Fitting a minibinder to a Rotaria 3CxxC-type domain

The surface this binder covers, on a 3CxxC-type domain-containing protein from Rotaria, is made mostly of helices and loops. It combines a hydrophobic stretch of leucine, isoleucine, methionine and cysteine with a polar region rich in arginine. The binder, a 94-residue minibinder, lies against it with its first and third helices. All structures and binding outcomes here are computed, not measured.

Target sequence: MSFQSFKSTFDEILRQNPLPKKNTWKLQQLANMGYRSNQDWFEVLYRTRASYQCNHRHRWESSWSMILFLVRLDAKQGFGRVRMKRFGQRCNLCKDDDEYHLGFWSPDEVWFTVQRLLLHILLRCYEKRPDCDSIMKQYIIPINEVPQGRSDSGPHQRHCCEACANDRCQETFNKLTKKK

Starting binder sequence: MSEAEKLKEVLTKLMKIYYKRQVKYYKKRLKKLNKKNDKKKKKKFKKILKKMFKEFKKIFKKLKKSNSKDDLYKYFDEFLNAIDDYQDKLIKVF

Predicted starting complex, target first:
């Protein structure tokens, strides 16, 4: 459900607002964590908002729901690829729970996340861009559309965070992007 | 003009536009608090705003000093995340 929501949203926004040169873009799940960073791919790491449920029906909301996108444009073939990894979270209430549960993203959060992704693709893959007012209208989240109400889970709980276990939390992201 | 300088110019313009929209939005919210004459909420709201604008200024300064595309993208993301964080805090005042 949630990956298909991202894919459907990605495809629809691109259909309505194509990127330059009519390049074809495809969103895929990141099948394995065995990828190797190289100069052909760049990383985009977003802190999002998602809800979670463990196997004992404890529920929580988080504003530290990390999503990694790997992006590459093959300019010669006019073909762009995005590979997506949604990081999970452990339940803070379960004893001995070592499972990273996958989150549930609302349609609004999916939409906001995809818009930010496409903004990065536009900025990093293409030299010719729409003017700034057009970019703001299309890709920058208006303040009135951000949902209110976060789980008061408080500070980032690193021991529950799969992204931290993979050095992909917001605090460590800069070290990985510096290699580019 | 280098590609990094072109990118800095675009990102600076985007951040300034979004900054102006944020200022306008929060001025409207502050007017609501003035009408309700809630001194405690008004003081809390203004305190959070002061911290928010201080952080925005720091991020703008980092962006202006940046010489690499990677750093420019990093500080642009810091700006977007800061907007999101402070919007949550400011909305909770109400």
């Amino acid at each position: 459900m949630s990956f298909q929501s991202f894919k459907s949203t990605f495809d629809e926004i691109l259909r309505q607002n194509p990127l330059p040169k009519k390049n074809t873009w495809k969103l895929q799940q990141l099948a394995n964590m065995g990828y190797r960073s190289n100069q052909d791919w760049f990383e985009v790491l977003y802190r999002t908002r998602a809800s979670y449920q463990c196997n004992h029906r404890h529920r929580w909301e988080s504003s530290w729901s990390m999503i990694l996108f790997l992006v590459r444009l093959d300019a010669k073939q006019g073909f762009g690829r995005v590979r997506m990894k949604r990081f999970g979270q452990r339940c803070n209430l379960c004893k001995d729970d070592d499972e990273y549960h996958l989150g549930f993203w609302s349609p609004d959060e999916v939409w906001f996340t995809v818009q930010r992704l496409l903004l990065h693709i536009l900025l990093r893959c293409y030299e010719k861009r729409p003017d700034c007012d057009s970019i703001m209208k299309q890709y920058i989240i208006p303040i009135n559309e951000v949902p209110q109400g976060r789980s008061d889970s408080g500070p980032h709980q690193r021991h529950c965070c799969e992204a931290c276990a993979n050095d992909r939390c917001q605090e460590t992201f800069n070290k990985l992007t510096k290699k580019k | 003009m280098s590609e990094a300088e072109k990118l800095k110019e675009v990102l600076t313009k985007l951040m300034k536009i979004y900054y102006k929209r944020q200022v306008k939005y929060y001025k409207k919210r502050l007017k609501k608090l003035n009408k309700k004459n809630d001194k405690k909420k008004k003081k809390k709201f203004k305190k959070i705003l002061k911290k928010m604008f201080k952080e925005f200024k720091k991020i703008f300064k980092k962006l202006k000093k940046s010489n690499s595309k990677d750093d420019l993208y990093k500080y642009f993301d810091e700006f977007l995340n800061a907007i999101d964080d402070y919007q949550d805090k400011l909305i909770k005042v109400f």

Each mutant carries one edit to the parent, the best binder design so far.

Problem: D77, in binder helix 3, hydrogen-bonds to target H120. Does D77→I give better affinity than the parent has?

Solution: No, predicted affinity is far poorer, and the edit is dropped. The mutant cannot be placed reliably on the target. Isoleucine has neither charge nor a hydrogen-bonding group, which probably suits this polar spot badly.

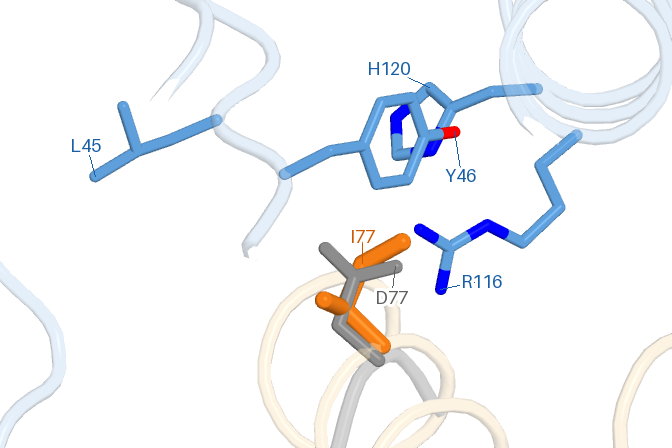
D77→I near target Y46, R116 and H120, with the old side chain gray, the new one orange and target residues blue. Dashes in these pictures mark polar contacts in a single prediction; only those that persist from model to model count as bonds in the text.

Problem: L14, in binder helix 1, rests against target C132, I135 and M136. Is binding gained or reduced with L14→N?

Solution: Greatly reduced, the prediction says, and no clear binding position emerges. A polar amide is likely a poor partner for three nonpolar side chains. The parent keeps L14.

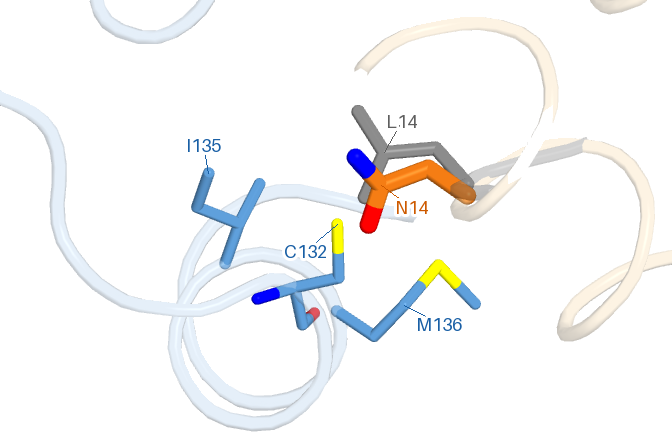
L14→N, laid onto the parent's pose, with target C132, I135 and M136.

Problem: Serine is smaller than the leucine that meets target C132, I135 and M136. Does L14→S leave affinity intact?

Solution: No, predicted affinity drops steeply, again without a dependable pose. Serine presumably leaves the hydrophobic patch uncovered and offers it only a hydroxyl. The edit is discarded.

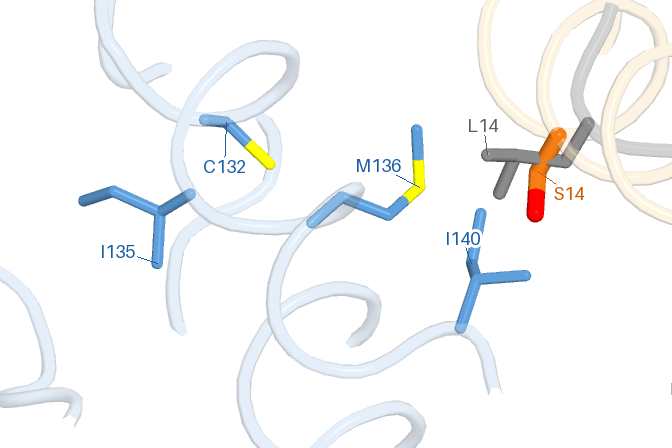
L14→S with target C132, I135, M136 and I140.

Problem: D88, in binder helix 3, forms a salt bridge with target R49 and leans on target R150. A quick check on D88→R: gain, loss, or wash?

Solution: A predicted wash, so the parent stays. The new arginine lies against target R49 despite their like charges. That packing may offset the lost bridge, or the bridge may contribute little.

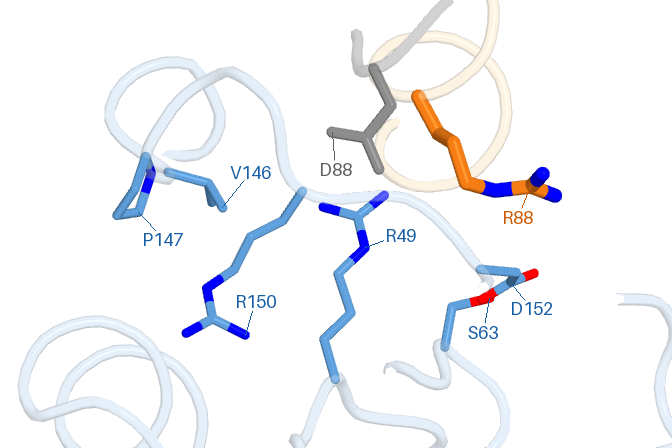
D88→R with target R49, R150 and D152 among its neighbors.

Problem: Arginine would put a long, charged side chain where binder L14 touches target C132, I135 and M136. Is binding preserved, improved, or reduced following L14→R?

Solution: Predicted binding is reduced and the pose is uncertain, so leucine remains. The loss is milder than with asparagine or serine, perhaps because arginine's hydrocarbon stem partly imitates leucine. All three results suggest a nonpolar requirement.

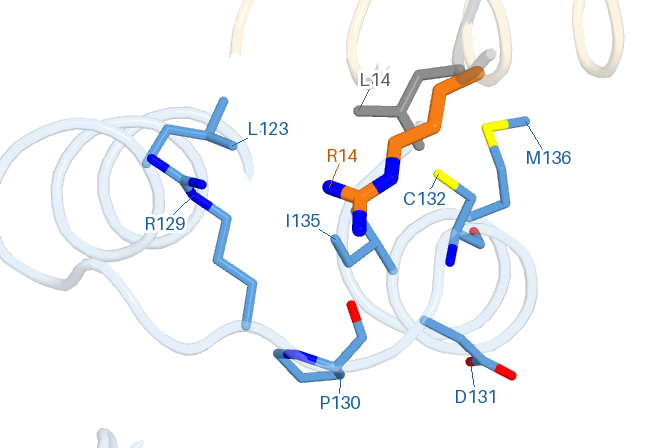
L14→R, laid onto the parent's pose, near target R129, C132, I135 and M136.

Problem: K13, in binder helix 1, lies against target C132. Does K13→F leave the mutant binding better or worse than the parent?

Solution: Far worse in the prediction, and the edit is dropped. With no trustworthy pose, contacts cannot explain why. Extra hydrophobic bulk beside a nonpolar patch is evidently no guarantee of a gain.

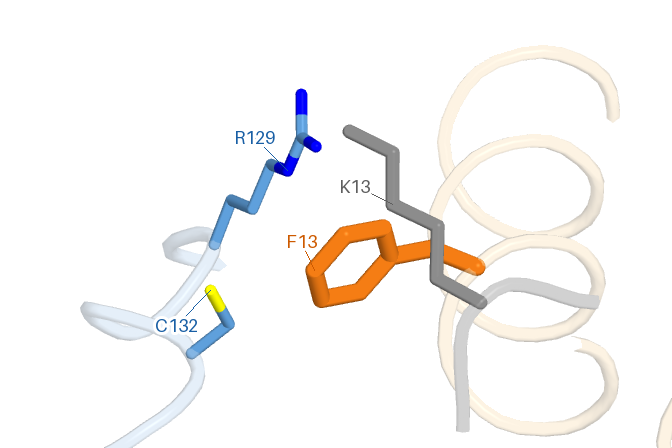
K13→F with target R129 and C132.

Problem: Y73, in binder helix 3, hydrogen-bonds to the backbone of target L123 and touches target R124. Does Y73→F give better affinity than the parent has?

Solution: Yes, predicted affinity is better, and this mutant becomes the parent. Phenylalanine gives up the hydrogen bond but nestles against target H120, L123 and R124. The hydroxyl may have cost more to remove from water than its bond repaid.

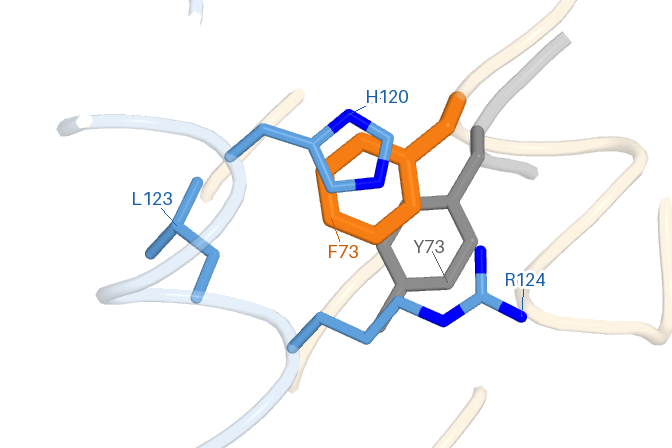
Y73→F with target H120, L123 and R124.

Problem: Y75, also in binder helix 3, makes no lasting contact with the target. Is binding gained or reduced with Y75→D?

Solution: Neither; computed binding is about unchanged, and the parent stays. Aspartate finds no steady partner either, which probably explains why so different a side chain is tolerated.

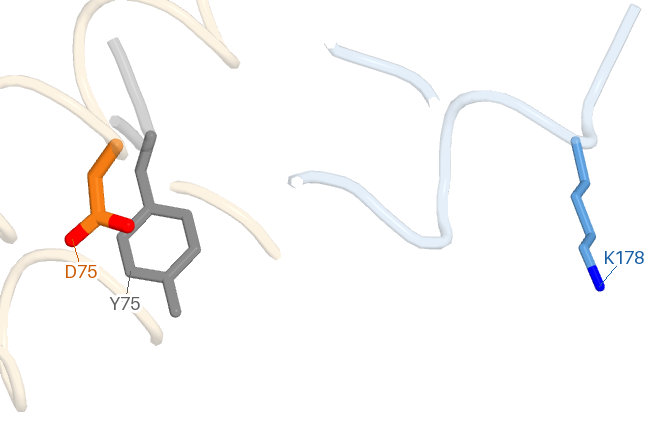
Y75→D with target K178.

Problem: L80, in binder helix 3, presses against target R116. Does L80→A leave affinity intact?

Solution: Yes, predicted affinity is essentially intact. Alanine only grazes target R116, suggesting that leucine's contact adds little. With nothing gained, L80 is retained.

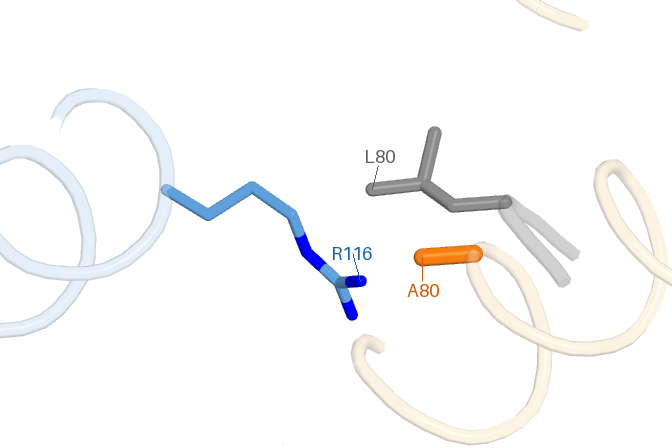
L80→A with target R116.

Problem: I91, near the end of binder helix 3, has no steady target contact. Is I91→A a gain, a loss, or a wash?

Solution: A predicted gain, and A91 joins F73 in the parent. Alanine brushes target Q148, while binder Y18 loses contact with target I140. These changes do not readily explain the gain, though a smaller side chain may accommodate the target's loop more easily.

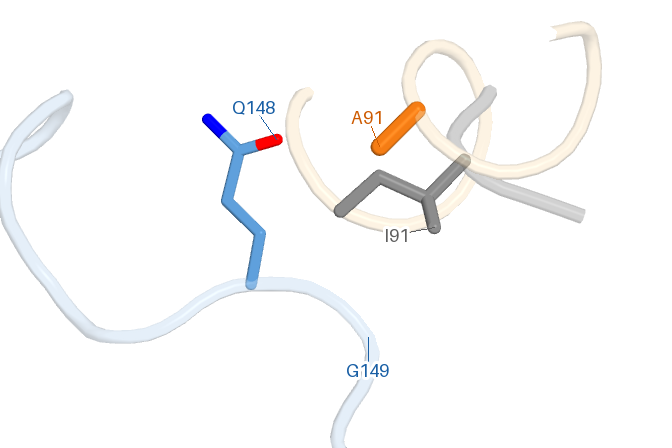
I91→A with target Q148 and G149.

Problem: R21, in binder helix 1, only just reaches target M136 in this parent. Is binding preserved, improved, or reduced following R21→Y?

Solution: Reduced, by prediction, so R21 stays. Tyrosine skims target N144. Binder E3 gains contact with target E127 and binder N81 bonds to target Q170, but binder Y18 leaves target M136 and binder Q87 loses its hydrogen bond to the target's N144 backbone. The rigid ring may unsettle its neighbors while adding little itself.

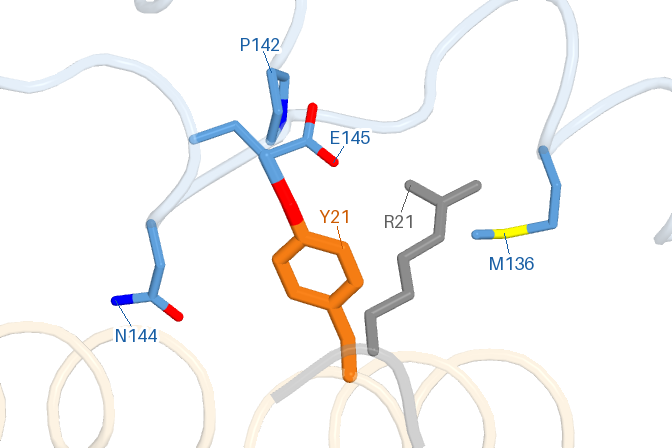
R21→Y with target M136, P142, N144 and E145.

Problem: N81, in binder helix 3, hydrogen-bonds to target R116. Does N81→L leave binding better or worse than the parent's?

Solution: Predicted binding is far worse, and the edit is discarded. Leucine rests on target Q170 and cannot make the hydrogen bond. Salt bridges from binder D77 to target R116 and binder D84 to target R49 disappear, as does binder Q87's bond to target N144. New packing elsewhere, on target L123 and E127, does not compensate. N81 probably supports a wider polar network.

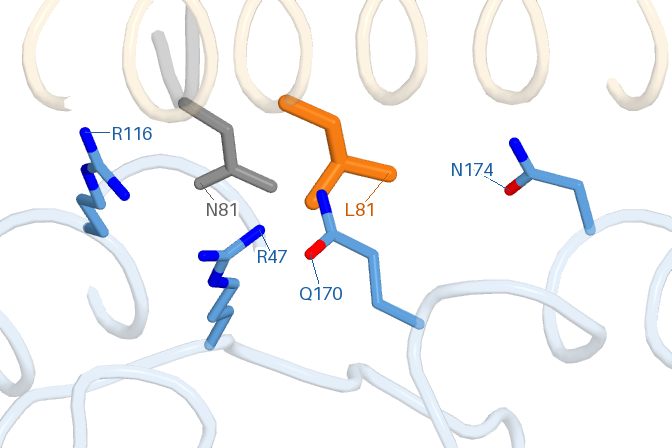
N81→L with target R47, R116, Q170 and N174.

Problem: Q22, in binder helix 1, hydrogen-bonds to target N144. Does Q22→H give better affinity than the parent has?

Solution: No, predicted affinity is about equal, and Q22 stays. Histidine settles against target I143 and the binder shifts. Helix 1 gains packing on target L123, I140 and I143, while helix 3 loses contact with target H120 and salt bridges to target R116 and R124. The changes seem to cancel.

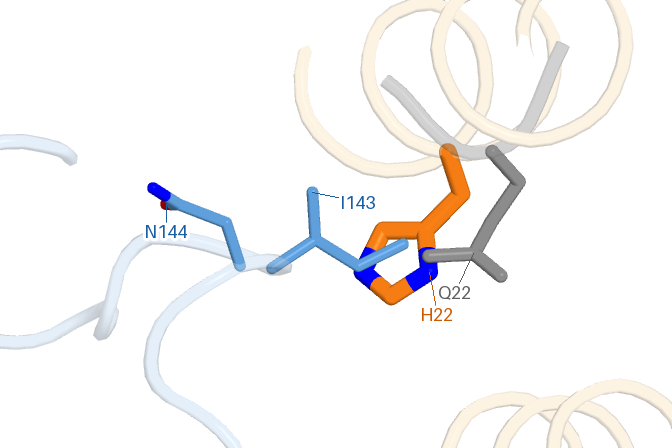
Q22→H with target I143 and N144.

Problem: Binder K13 still lies against target C132, and asparagine is shorter and uncharged. Is binding gained or reduced with K13→N?

Solution: Computed binding is reduced, so K13 remains. Asparagine scarcely reaches target C132, and binder Q87 loses its bond to target N144, although binder Y18 regains target I140. Since phenylalanine also lost, lysine's flexible reach, its charge, or both may matter.

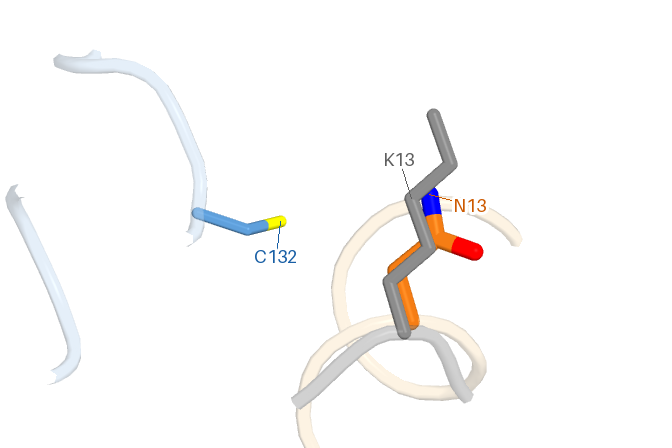
K13→N with target C132.

Problem: I17, in binder helix 1, sits against target M136. Does I17→K leave affinity intact?

Solution: No, predicted affinity actually increases, and this mutant becomes the parent. Lysine contacts target C132 and M136 and forms a salt bridge with target D133. Its stem likely does the nonpolar work while its tip reaches the acid. The binder also shifts: its L11 meets target L123, its Y18 regains target I140, and its R21 hydrogen-bonds to the target's I141 backbone. Helix 3 loses the same contacts as with Q22→H, so the new polar bonds may tip the balance.

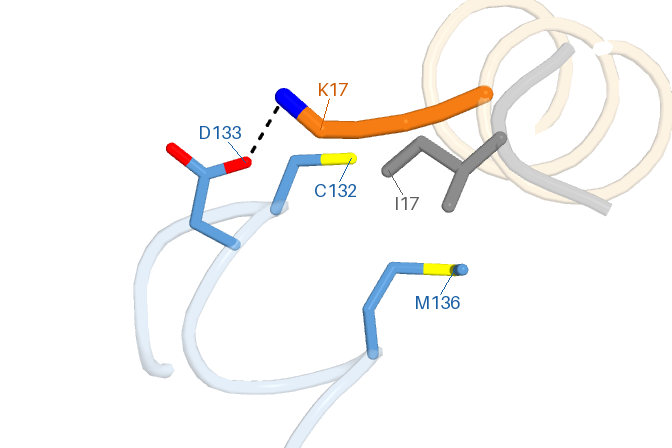
I17→K with target C132, D133 and M136.

Problem: Y25, in binder helix 1, covers target I143. A quick check on Y25→N: gain, loss, or wash?

Solution: A predicted loss, so Y25 stays. Asparagine makes only faint contact with target P142. The pose moves, breaking binder R21's bond to target I141 and parting binder A91 from target Q148. The broad ring probably steadies the binder against this part of the target.

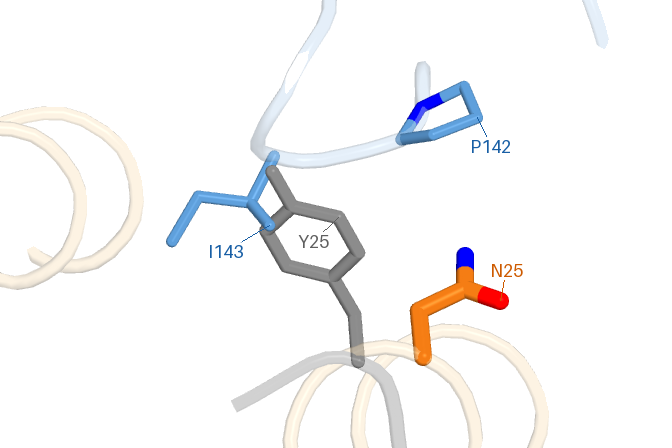
Y25→N with target P142 and I143.

The best design carries Y73→F, I91→A and I17→K. It has a confidently modelled interface and is predicted to bind far better than the starting design.

Final binder sequence: MSEAEKLKEVLTKLMKKYYKRQVKYYKKRLKKLNKKNDKKKKKKFKKILKKMFKEFKKIFKKLKKSNSKDDLFKYFDEFLNAIDDYQDKLAKVF

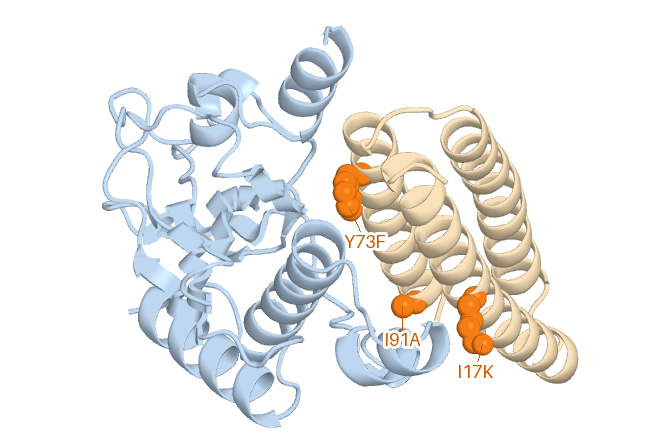
The whole final complex, with the target pale blue, the binder pale orange and side chains that differ from the start as orange spheres.

On binder helix 1, the predictions favor nonpolar coverage flanked by long, charged side chains. Position 14 needs a hydrophobic residue such as leucine against target C132, I135 and M136. Lysine suits positions 13 and 17, the latter pairing with target D133. Arginine at 21 and tyrosine at 25 engage the target from I141 to I143.

On binder helix 3, they favor phenylalanine at 73 against target L123 and R124, a small residue at 91, and polar D77 and N81 near target H120 and R116, although N81 has no steady contact in the final model. Binder D84, D85 and D88 pair with target arginines, but only D88 is tested, and it tolerates a charge reversal. Binder positions 22, 75 and 80 also accept the one replacement tried at each. The predictions argue against polar or charged residues at 14, hydrophobic ones at 77 and 81, aromatic rings at 13 and 21, and a short amide at 13 or 25.